# Changing a minibinder for the mitochondrial 10 kDa heat shock protein

The target is the mitochondrial 10 kDa heat shock protein.

Target sequence: MAGKAFRKFLPLFDRVLVERCAAETVTKGGIMIPEKSQGKVLQATVVAVGSGARGKNGEIQPVSVKVGEKVLLPEYGGTKIVLEDKDYYLFRDGDILGKYVD

Starting binder: SHLTMKVELIVVIPERDYYDAVLRLRYSNGEELVPMARLEPDPEDPDEFVVDLGDPPLGPEEVQDKFRQQIKDFAIKVVREWEEENQ

Modelled complex:
């Protein structure tokens, strides 16, 4: 069961499939964040990647992120895709703002 | 060995210079895949699309080429329908 969902999704080119992280309900200072004030979560984990963008000379430019990495998403954009009753988001690699490294 | 395939649209993603279509393939043996198609205007005929399915497997090897054109034709159809509804 666990390995079934992501082996079926085949992002192409520079597309990256992500799963958004859980929303924060409390500030770092311990203040409860009301549900109405909770913005869209911009942190996500990469769950699938395409092979990369095709350049003008036919060369493949690999995506900048790898499965399992945590990334920062733009506030707008991306396409919601529901797979097996779970929400995922599809972004272009070039629209991802950055990745968290450790 | 006489495998059939049904294709359906999940979503059309419009971009500045192309479309990506996210599709669902359902094979008669119960297998499902969710591939993508990229559609760009044909530089020699701007009213037509060049459809790129990339390299991922679209099913068992012996039937991949059998359904490839059907998948491309479907992608063109759904993108044109999207254009009529949104442009």
């Amino acid at each position: 069961m666990a390995g079934k969902a992501f082996r079926k999704f085949l992002p192409l080119f520079d597309r990256v499939l992500v799963e958004r992280c859980a929303a924060e309900t409390v500030t770092k200072g311990g203040i409860m964040i009301p549900e109405k004030s909770q913005g869209k979560v911009l942190q996500a984990t990469v769950v699938a990647v395409g092979s990369g963008a095709r350049g003008k000379n036919g060369e493949i430019q690999p995506v900048s992120v790898k499965v399992g990495e945590k990334v920062l998403l733009p506030e707008y954009g991306g396409t919601k895709i529901v797979l097996e009753d779970k929400d995922y988001y599809l972004f272009r690699d070039g629209d991802i703002l950055g990745k968290y490294v450790d | 060995s006489h495998l059939t395939m049904k294709v359906e649209l999940i979503v059309v993603i419009p971009e500045r210079d192309y479309y990506d279509a996210v599709l669902r393939l359902r094979y008669s043996n119960g297998e499902e895949l969710v591939p993508m198609a990229r559609l760009e205007p044909d530089p020699e005929d701007p009213d037509e699309f060049v459809v790129d399915l990339g390299d991922p497997p679209l099913g068992p090897e012996e039937v991949q080429d059998k359904f490839r054109q059907q998948i491309k034709d479907f992608a063109i159809k759904v993108v044109r329908e999207w254009e009529e509804e949104n442009q």

All structures and binding outcomes here are computed predictions, not measurements.

## 1. Mutant Y18H, L33R, R38P, L53V

Q: Binder Arg38 rests on target Phe13 and forms a salt bridge with target Asp14, while the other three residues only graze the target. Is this mutant predicted to bind worse than the starting design, our incumbent?

A: Yes, far worse, with no reliable binding arrangement. Proline cannot keep the salt bridge and may distort its strand, though any of the changes could contribute.

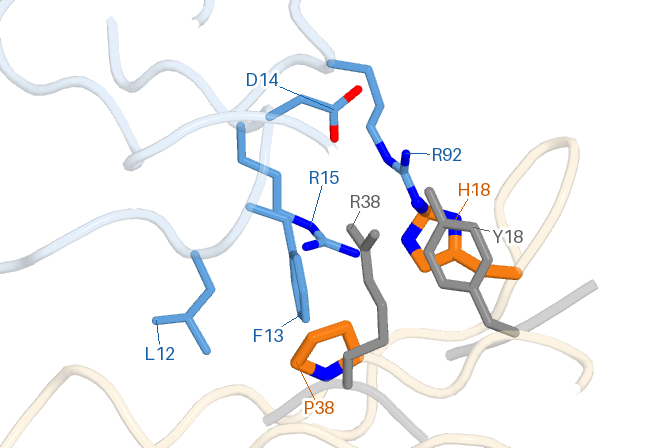
R38P and Y18H near target Phe13, Asp14 and Arg92, with old side chains gray, new ones orange and target residues blue. These views use one predicted model apiece and draw its polar contacts as dashes; a bond that most other predictions lack is treated as absent in the text.

## 2. Mutant V11K, P35V

Q: Binder Val11, on the first strand, touches target Thr79, and binder Pro35 has no lasting contact. Does this mutant enhance predicted binding?

A: No, it greatly reduces it, and the binder's placement becomes uncertain. A long, charged lysine may fit poorly where valine sat.

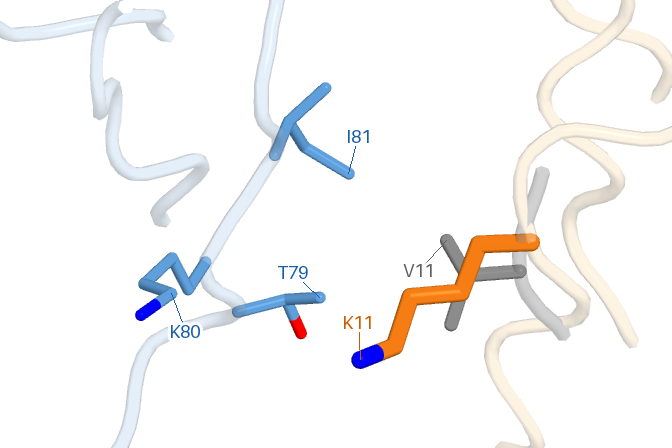
V11K beside target Thr79, Lys80 and Ile81.

## 3. Mutant L33F, V34L, R38M, P57L

Q: Binder Val34 pairs its backbone with target Lys8 and nestles against target Phe9 and Leu83. Binder Arg38 bridges to target Asp14, and the other two are peripheral. Briefly: these changes and predicted binding?

A: They impair it badly, and no convincing complex emerges. Methionine gives up the salt bridge, and leucine, less suited to strands than valine, may loosen the pairing.

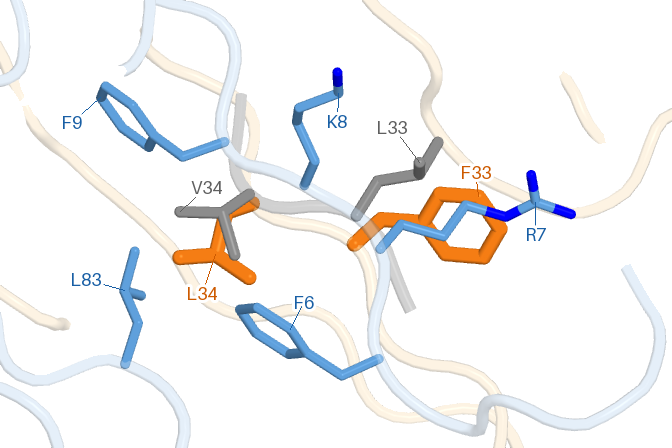
V34L and L33F near target Lys8, Phe9 and Leu83.

## 4. Mutant V11I, D52Q, P56G, V63Q

Q: Binder Val11 touches target Thr79, binder Asp52 meets target Phe13 and Arg54, and binder Pro56 lies against target Leu10 and Leu12. Binder Val63 has no regular partner. What happens to predicted binding with these changes?

A: Nothing really; it's roughly unchanged, so the incumbent stays. The contacts with target Thr79 and Phe13 survive. The Arg54 salt bridge and the proline's packing disappear, suggesting that neither is essential.

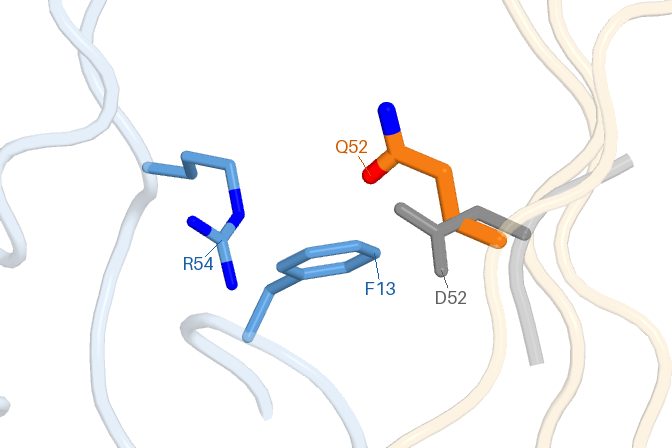
D52Q beside target Phe13 and Arg54.

## 5. Mutant I10W, E32W

Q: Binder Ile10 brushes target Ile81, and binder Glu32 has no stable contact. Real talk, are two tryptophans bad news for predicted binding?

A: Yes, it suffers, and the binder has no clear placement. Bulky rings may crowd the interface, but the sparse original contacts explain little.

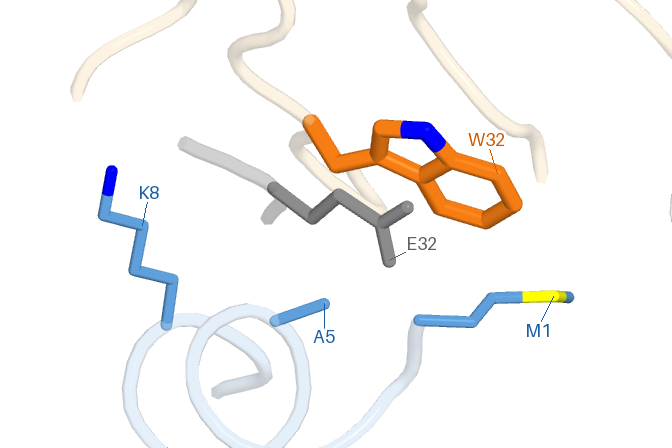
E32W near target Met1, Ala5 and Lys8.

## 6. Mutant E15D, D20L, L33Y, M36Y

Q: Binder Met36 sits among target Phe9, Pro11, Leu12, Arg15 and Leu90. Binder Glu15 and Asp20 form salt bridges with target Arg15, and binder Leu33 skims target Lys8. How does this mutant's predicted affinity compare with the incumbent's?

A: It falls far short, without a dependable complex. Tyrosine may be too broad for the methionine's niche, and leucine removes a charge partner for target Arg15.

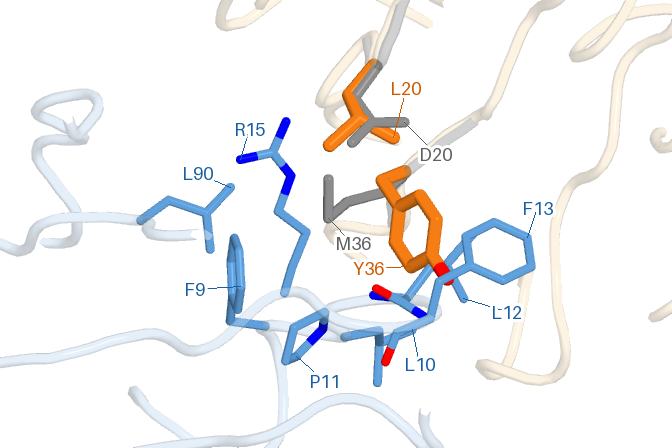
M36Y and D20L, overlaid on the earlier design's pose, near target Phe9, Leu12, Arg15 and Leu90.

## 7. Mutant I13R, D20G, R24E, D52P

Q: Binder Ile13 touches target Thr79, and binder Arg24 grazes target Val82 and Leu83. Binder Asp20 and Asp52 pair with target Arg15 and Arg54, respectively. Is this mutant predicted to bind worse than the incumbent?

A: Yes, far worse, and its position is unresolved. Glycine and proline both tend to destabilize strands, so the fold may suffer along with the salt bridges.

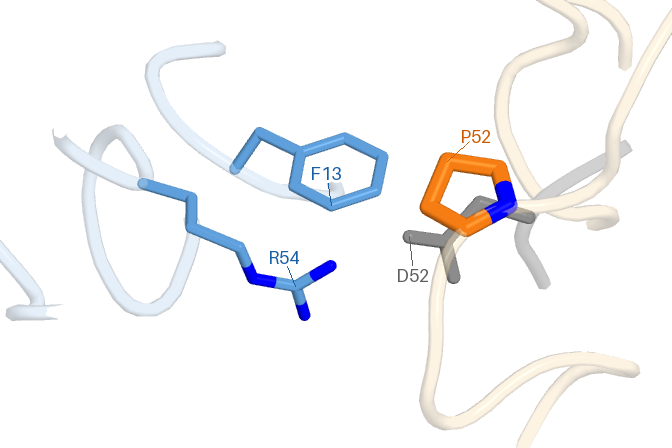
D52P, overlaid on the earlier design's pose, beside target Phe13 and Arg54.

## 8. Mutant P56D, D65A

Q: Binder Pro56, in a loop, lies against target Leu10 and Leu12, while Asp65 in the binder's helix has no lasting contact. Does this mutant enhance predicted binding?

A: Yes, it does, and both changes pass into the new incumbent. Binder Asp56 still touches target Leu10, and binder Leu33 and Pro35 now settle against target Lys8 and Leu10, respectively. Freeing the loop may help the third strand seat itself, but neither change is tested alone.

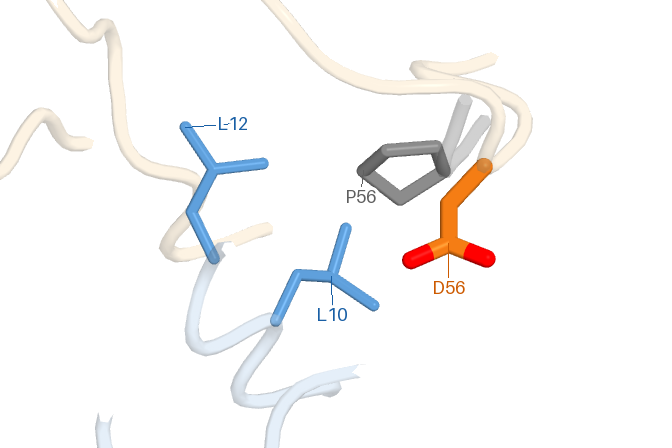
P56D beside target Leu10 and Leu12.

## 9. Mutant E15T, R24I

Q: Binder Glu15 reaches from a loop to pair with target Arg15 and Arg92, and binder Arg24 skims target Val82 and Leu83. Briefly: these changes and predicted binding?

A: They impair it severely, leaving no trustworthy arrangement. Short, neutral threonine cannot balance those arginines, which is a plausible cause.

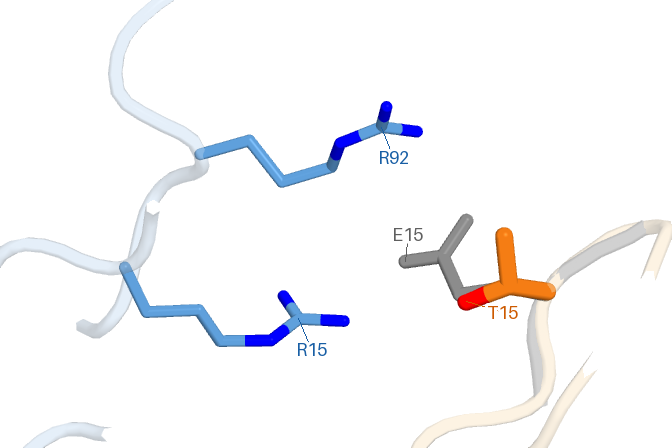
E15T, overlaid on the earlier design's pose, near target Arg15 and Arg92.

## 10. Mutant V11E, M36I, R38S, E62K

Q: Binder Val11 meets target Thr79, binder Met36 fills the niche by target Leu90, and binder Arg38 engages target Phe13 and Asp14. Binder Glu62 lacks a steady partner. What happens to predicted binding?

A: It gets much weaker, with no settled complex. Three contact residues change shape or charge together, so the blame may be shared.

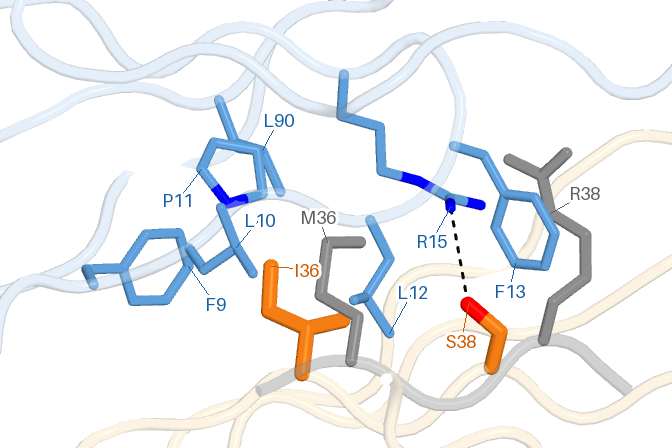
M36I and R38S near target Leu12, Phe13, Arg15 and Leu90.

## 11. Mutant I13L, D20Y, R38W, L53W

Q: Binder Asp20 and Arg38 pair with target Arg15 and Asp14, respectively. Binder Ile13 touches target Arg15 and Thr79, and binder Leu53 brushes target Leu12. Real talk, are these changes bad news for predicted binding?

A: Yes, it suffers heavily, and the placement is unreliable. Aromatic rings replace both charged partners, probably adding crowding while removing salt bridges.

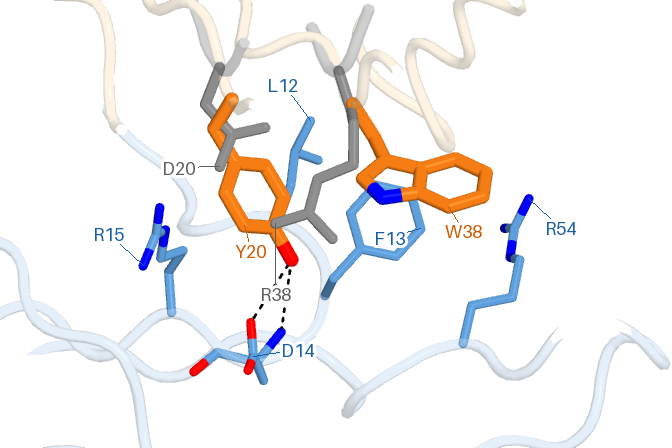
R38W and D20Y near target Phe13, Asp14 and Arg15.

## 12. Mutant E15R, E32L, R38T, D56N

Q: Binder Glu15 pairs with target Arg15 and Arg92, and binder Arg38 with target Asp14. Binder Asp56 touches target Leu10, and binder Glu32 grazes target Arg7 and Lys8. How does this mutant compare in predicted affinity?

A: It falls far short of the incumbent, with no credible complex. The new arginine probably repels the target's arginines, and threonine cannot replace the bridge to target Asp14.

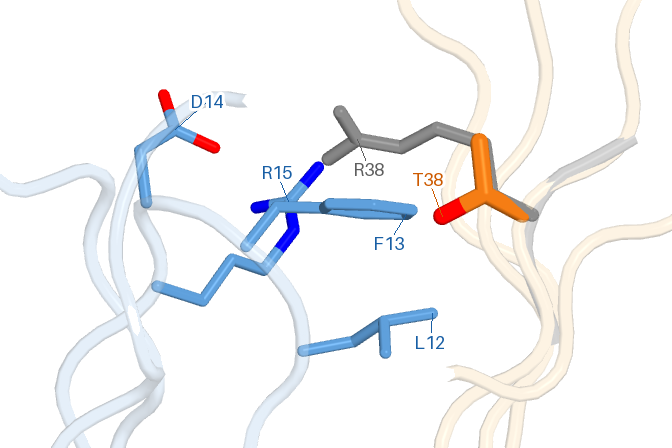
R38T, overlaid on the earlier design's pose, beside target Phe13, Asp14 and Arg15.

## 13. Mutant I13S, R24I, P35D, M36Y

Q: Binder Ile13 touches target Arg15 and Thr79, binder Pro35 meets target Leu10, and binder Met36 occupies its niche. Binder Arg24 makes only glancing contact. Is this mutant predicted to bind worse than the incumbent?

A: Yes, far worse, with no definite placement. Two nonpolar contacts turn polar, and tyrosine may again overfill the niche.

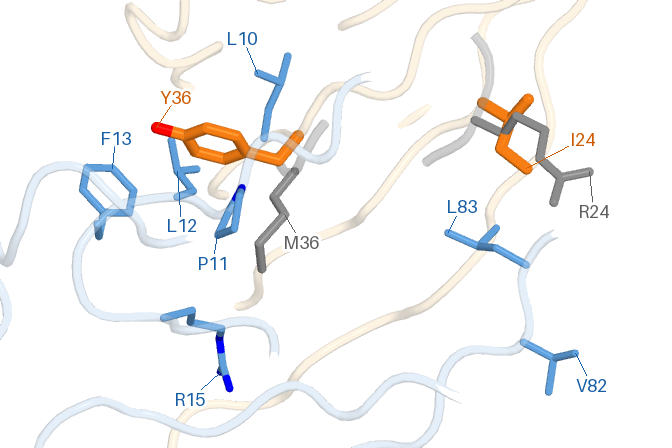
M36Y and R24I, overlaid on the earlier design's pose, near target Leu12, Arg15, Val82 and Leu83.

## 14. Mutant V34I, E44D, V50I, D52L

Q: Binder Val34 makes backbone hydrogen bonds with target Lys8 and Leu10 and touches target Phe9 and Leu83. Binder Asp52 meets target Phe13 and Arg54, while the other two lack steady contacts. Does this mutant enhance predicted binding?

A: Yes, it does, and all four changes join the incumbent. Binder Ile34 keeps the old contacts and adds target Arg7. Binder Leu52 gives up the salt bridge but stays on target Phe13, and binder Ile10 now rests against target Ile81. Fuller nonpolar packing probably helps, despite binder Arg24 approaching the like-charged target Arg7, though no single change can be credited.

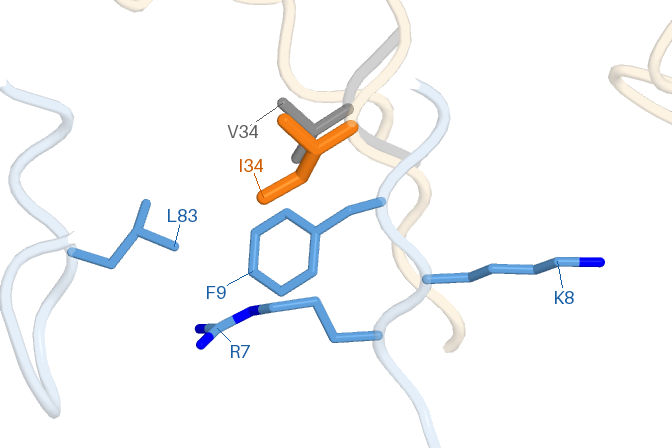
V34I among target Arg7, Lys8, Phe9 and Leu83.

## 15. Mutant I34V, M36E

Q: Binder Ile34 leans on target Arg7, Phe9 and Leu83, and binder Met36 on target Pro11, Leu12, Arg15 and Leu90. Briefly: these changes and predicted binding?

A: They impair it greatly. Binder Glu36 gains hydrogen bonds to the target backbone and a salt bridge with target Arg15, but loses target Leu90, while binder Val34 loses target Arg7. Burying a charge in a largely oily niche probably costs more than the new bonds repay.

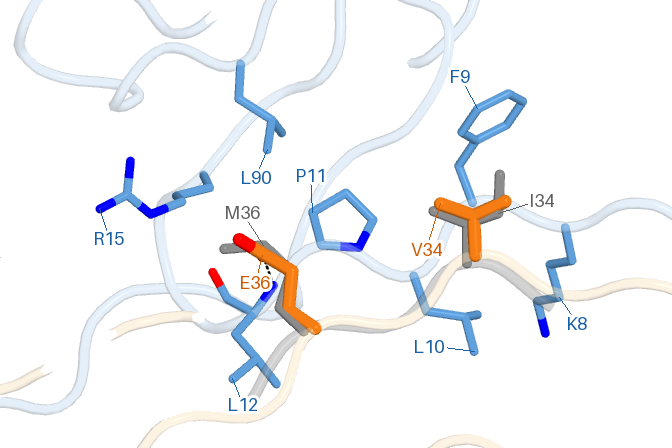
M36E and I34V near target Phe9, Leu12, Arg15 and Leu90.

## 16. Mutant M36Q, L52D, D56P, Q64E

Q: Binder Met36 fills its niche, and binder Leu52 and Asp56 touch target Phe13 and Leu10, respectively. Binder Gln64 has no lasting contact. What happens to predicted binding?

A: It gets much weaker. Binder Gln36 retains only target Leu12, and binder Pro56 has no steady contact, although binder Asp52 regains target Arg54. Polar glutamine seems a poor stand-in for methionine, but undoing two earlier changes may also matter.

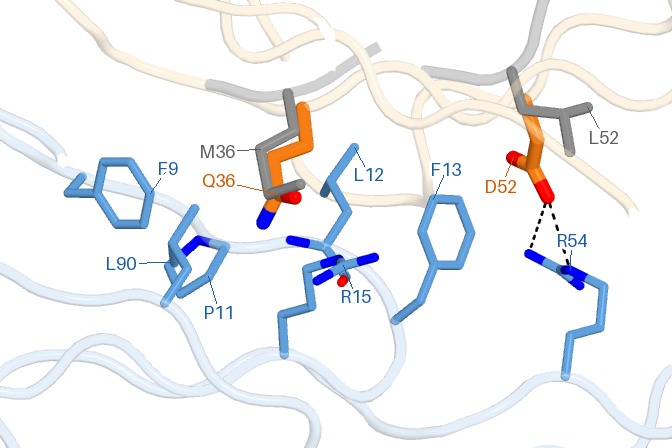
M36Q and L52D near target Leu12, Phe13, Arg54 and Leu90.

## 17. Mutant L33Y, L52I

Q: Binder Leu33 lies against target Lys8 and Leu10, and binder Leu52 against target Phe13. Real talk, is this pair bad news for predicted binding?

A: Yes, it suffers badly. Binder Ile52 keeps its partner, but binder Tyr33 makes no stable contact. Binder Ile10 and Arg24 lose target Ile81 and Glu84, respectively, although binder Met36 gains target Phe9. The tyrosine looks the likelier culprit.

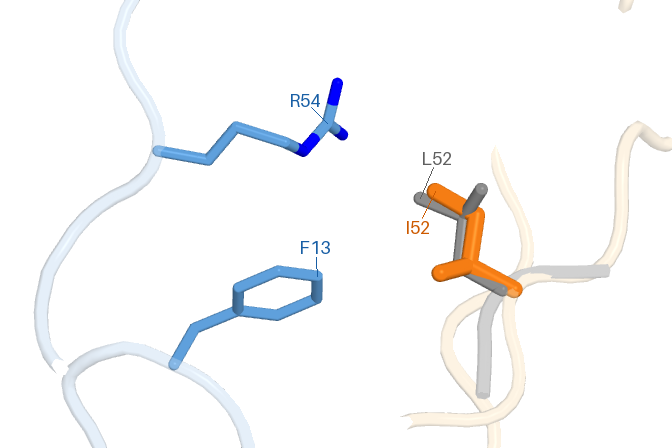
L52I beside target Phe13 and Arg54.

## 18. Mutant E32I, I34M, M36I, L53F

Q: Binder Glu32 now pairs its backbone with target Phe6 and Lys8 and its charge with target Arg7. Binder Ile34 continues the pairing, binder Met36 fills the niche, and binder Leu53 brushes target Leu12. How does this mutant compare in predicted affinity?

A: It falls far short of the incumbent. Binder positions 32 and 34 lose their backbone hydrogen bonds, and binder Ile36 reaches only target Leu12. The strand appears to peel away, suggesting that oily side chains also need a matching shape.

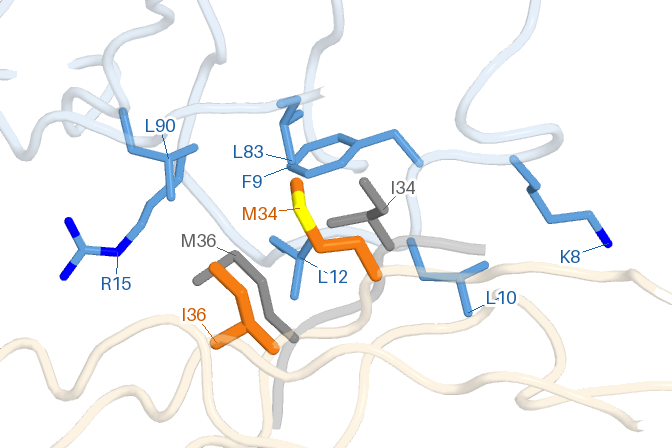
I34M and M36I near target Phe9, Leu12, Leu83 and Leu90.

## 19. Mutant A37D, R38L

Q: Binder Ala37 grazes target Leu12, and binder Arg38 engages target Phe13 and Asp14 while sitting near the like-charged target Arg15. Is this mutant predicted to bind worse than the incumbent?

A: Yes, far worse, with no reliable complex. Losing the salt bridge and putting an acid near a leucine may outweigh any relief from repulsion.

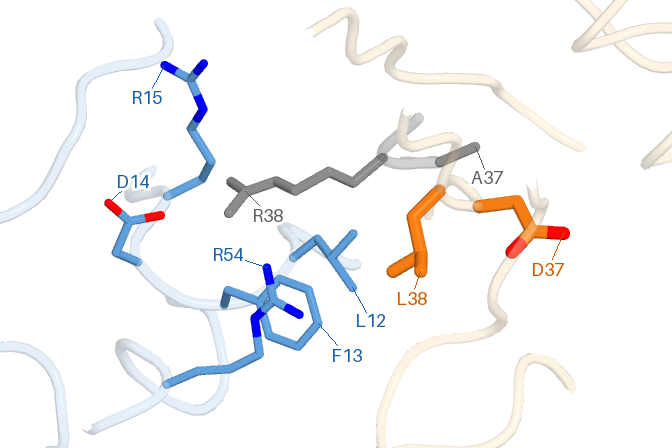
R38L and A37D, overlaid on the earlier design's pose, near target Leu12, Phe13 and Asp14.

## The final design and what the predictions favor

Mutant 14 is the overall best, with far better predicted binding than the start. It carries V34I, E44D, V50I, D52L, P56D and D65A.

Final binder: SHLTMKVELIVVIPERDYYDAVLRLRYSNGEELIPMARLEPDPDDPDEFIVLLGDDPLGPEEVQAKFRQQIKDFAIKVVREWEEENQ

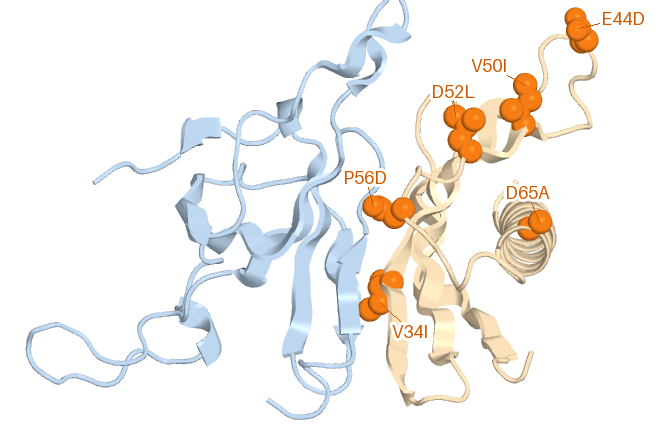
The final complex, with the target pale blue, the binder pale orange and side chains that differ from the start as orange spheres.

The predictions favor a binder whose third strand pairs with the target backbone at Phe6, Lys8 and Leu10. Along that strand they favor glutamate at 32 for target Arg7, leucine at 33, isoleucine at 34 against target Phe9 and Leu83, and flexible, nonpolar methionine at 36 reaching target Leu90.

Around it, they favor nonpolar side chains at binder positions 10, 11, 13 and 22 over target Thr79 and Ile81, and the best design places Leu52 and Asp56 on target Phe13 and Leu10. They also favor complementary charges: binder Glu15 and Asp20 for target Arg15, binder Arg38 for target Asp14, and binder Arg24 and Arg26 for target Glu84.

Because changes always come in groups, what to avoid is an inference. Every mutant that replaces binder Glu15, Asp20, Leu33, Met36 or Arg38 is predicted to bind far worse. The predictions also disfavor new charges at nonpolar contacts, bulky aromatic replacements at the interface, and new prolines or glycines within strands.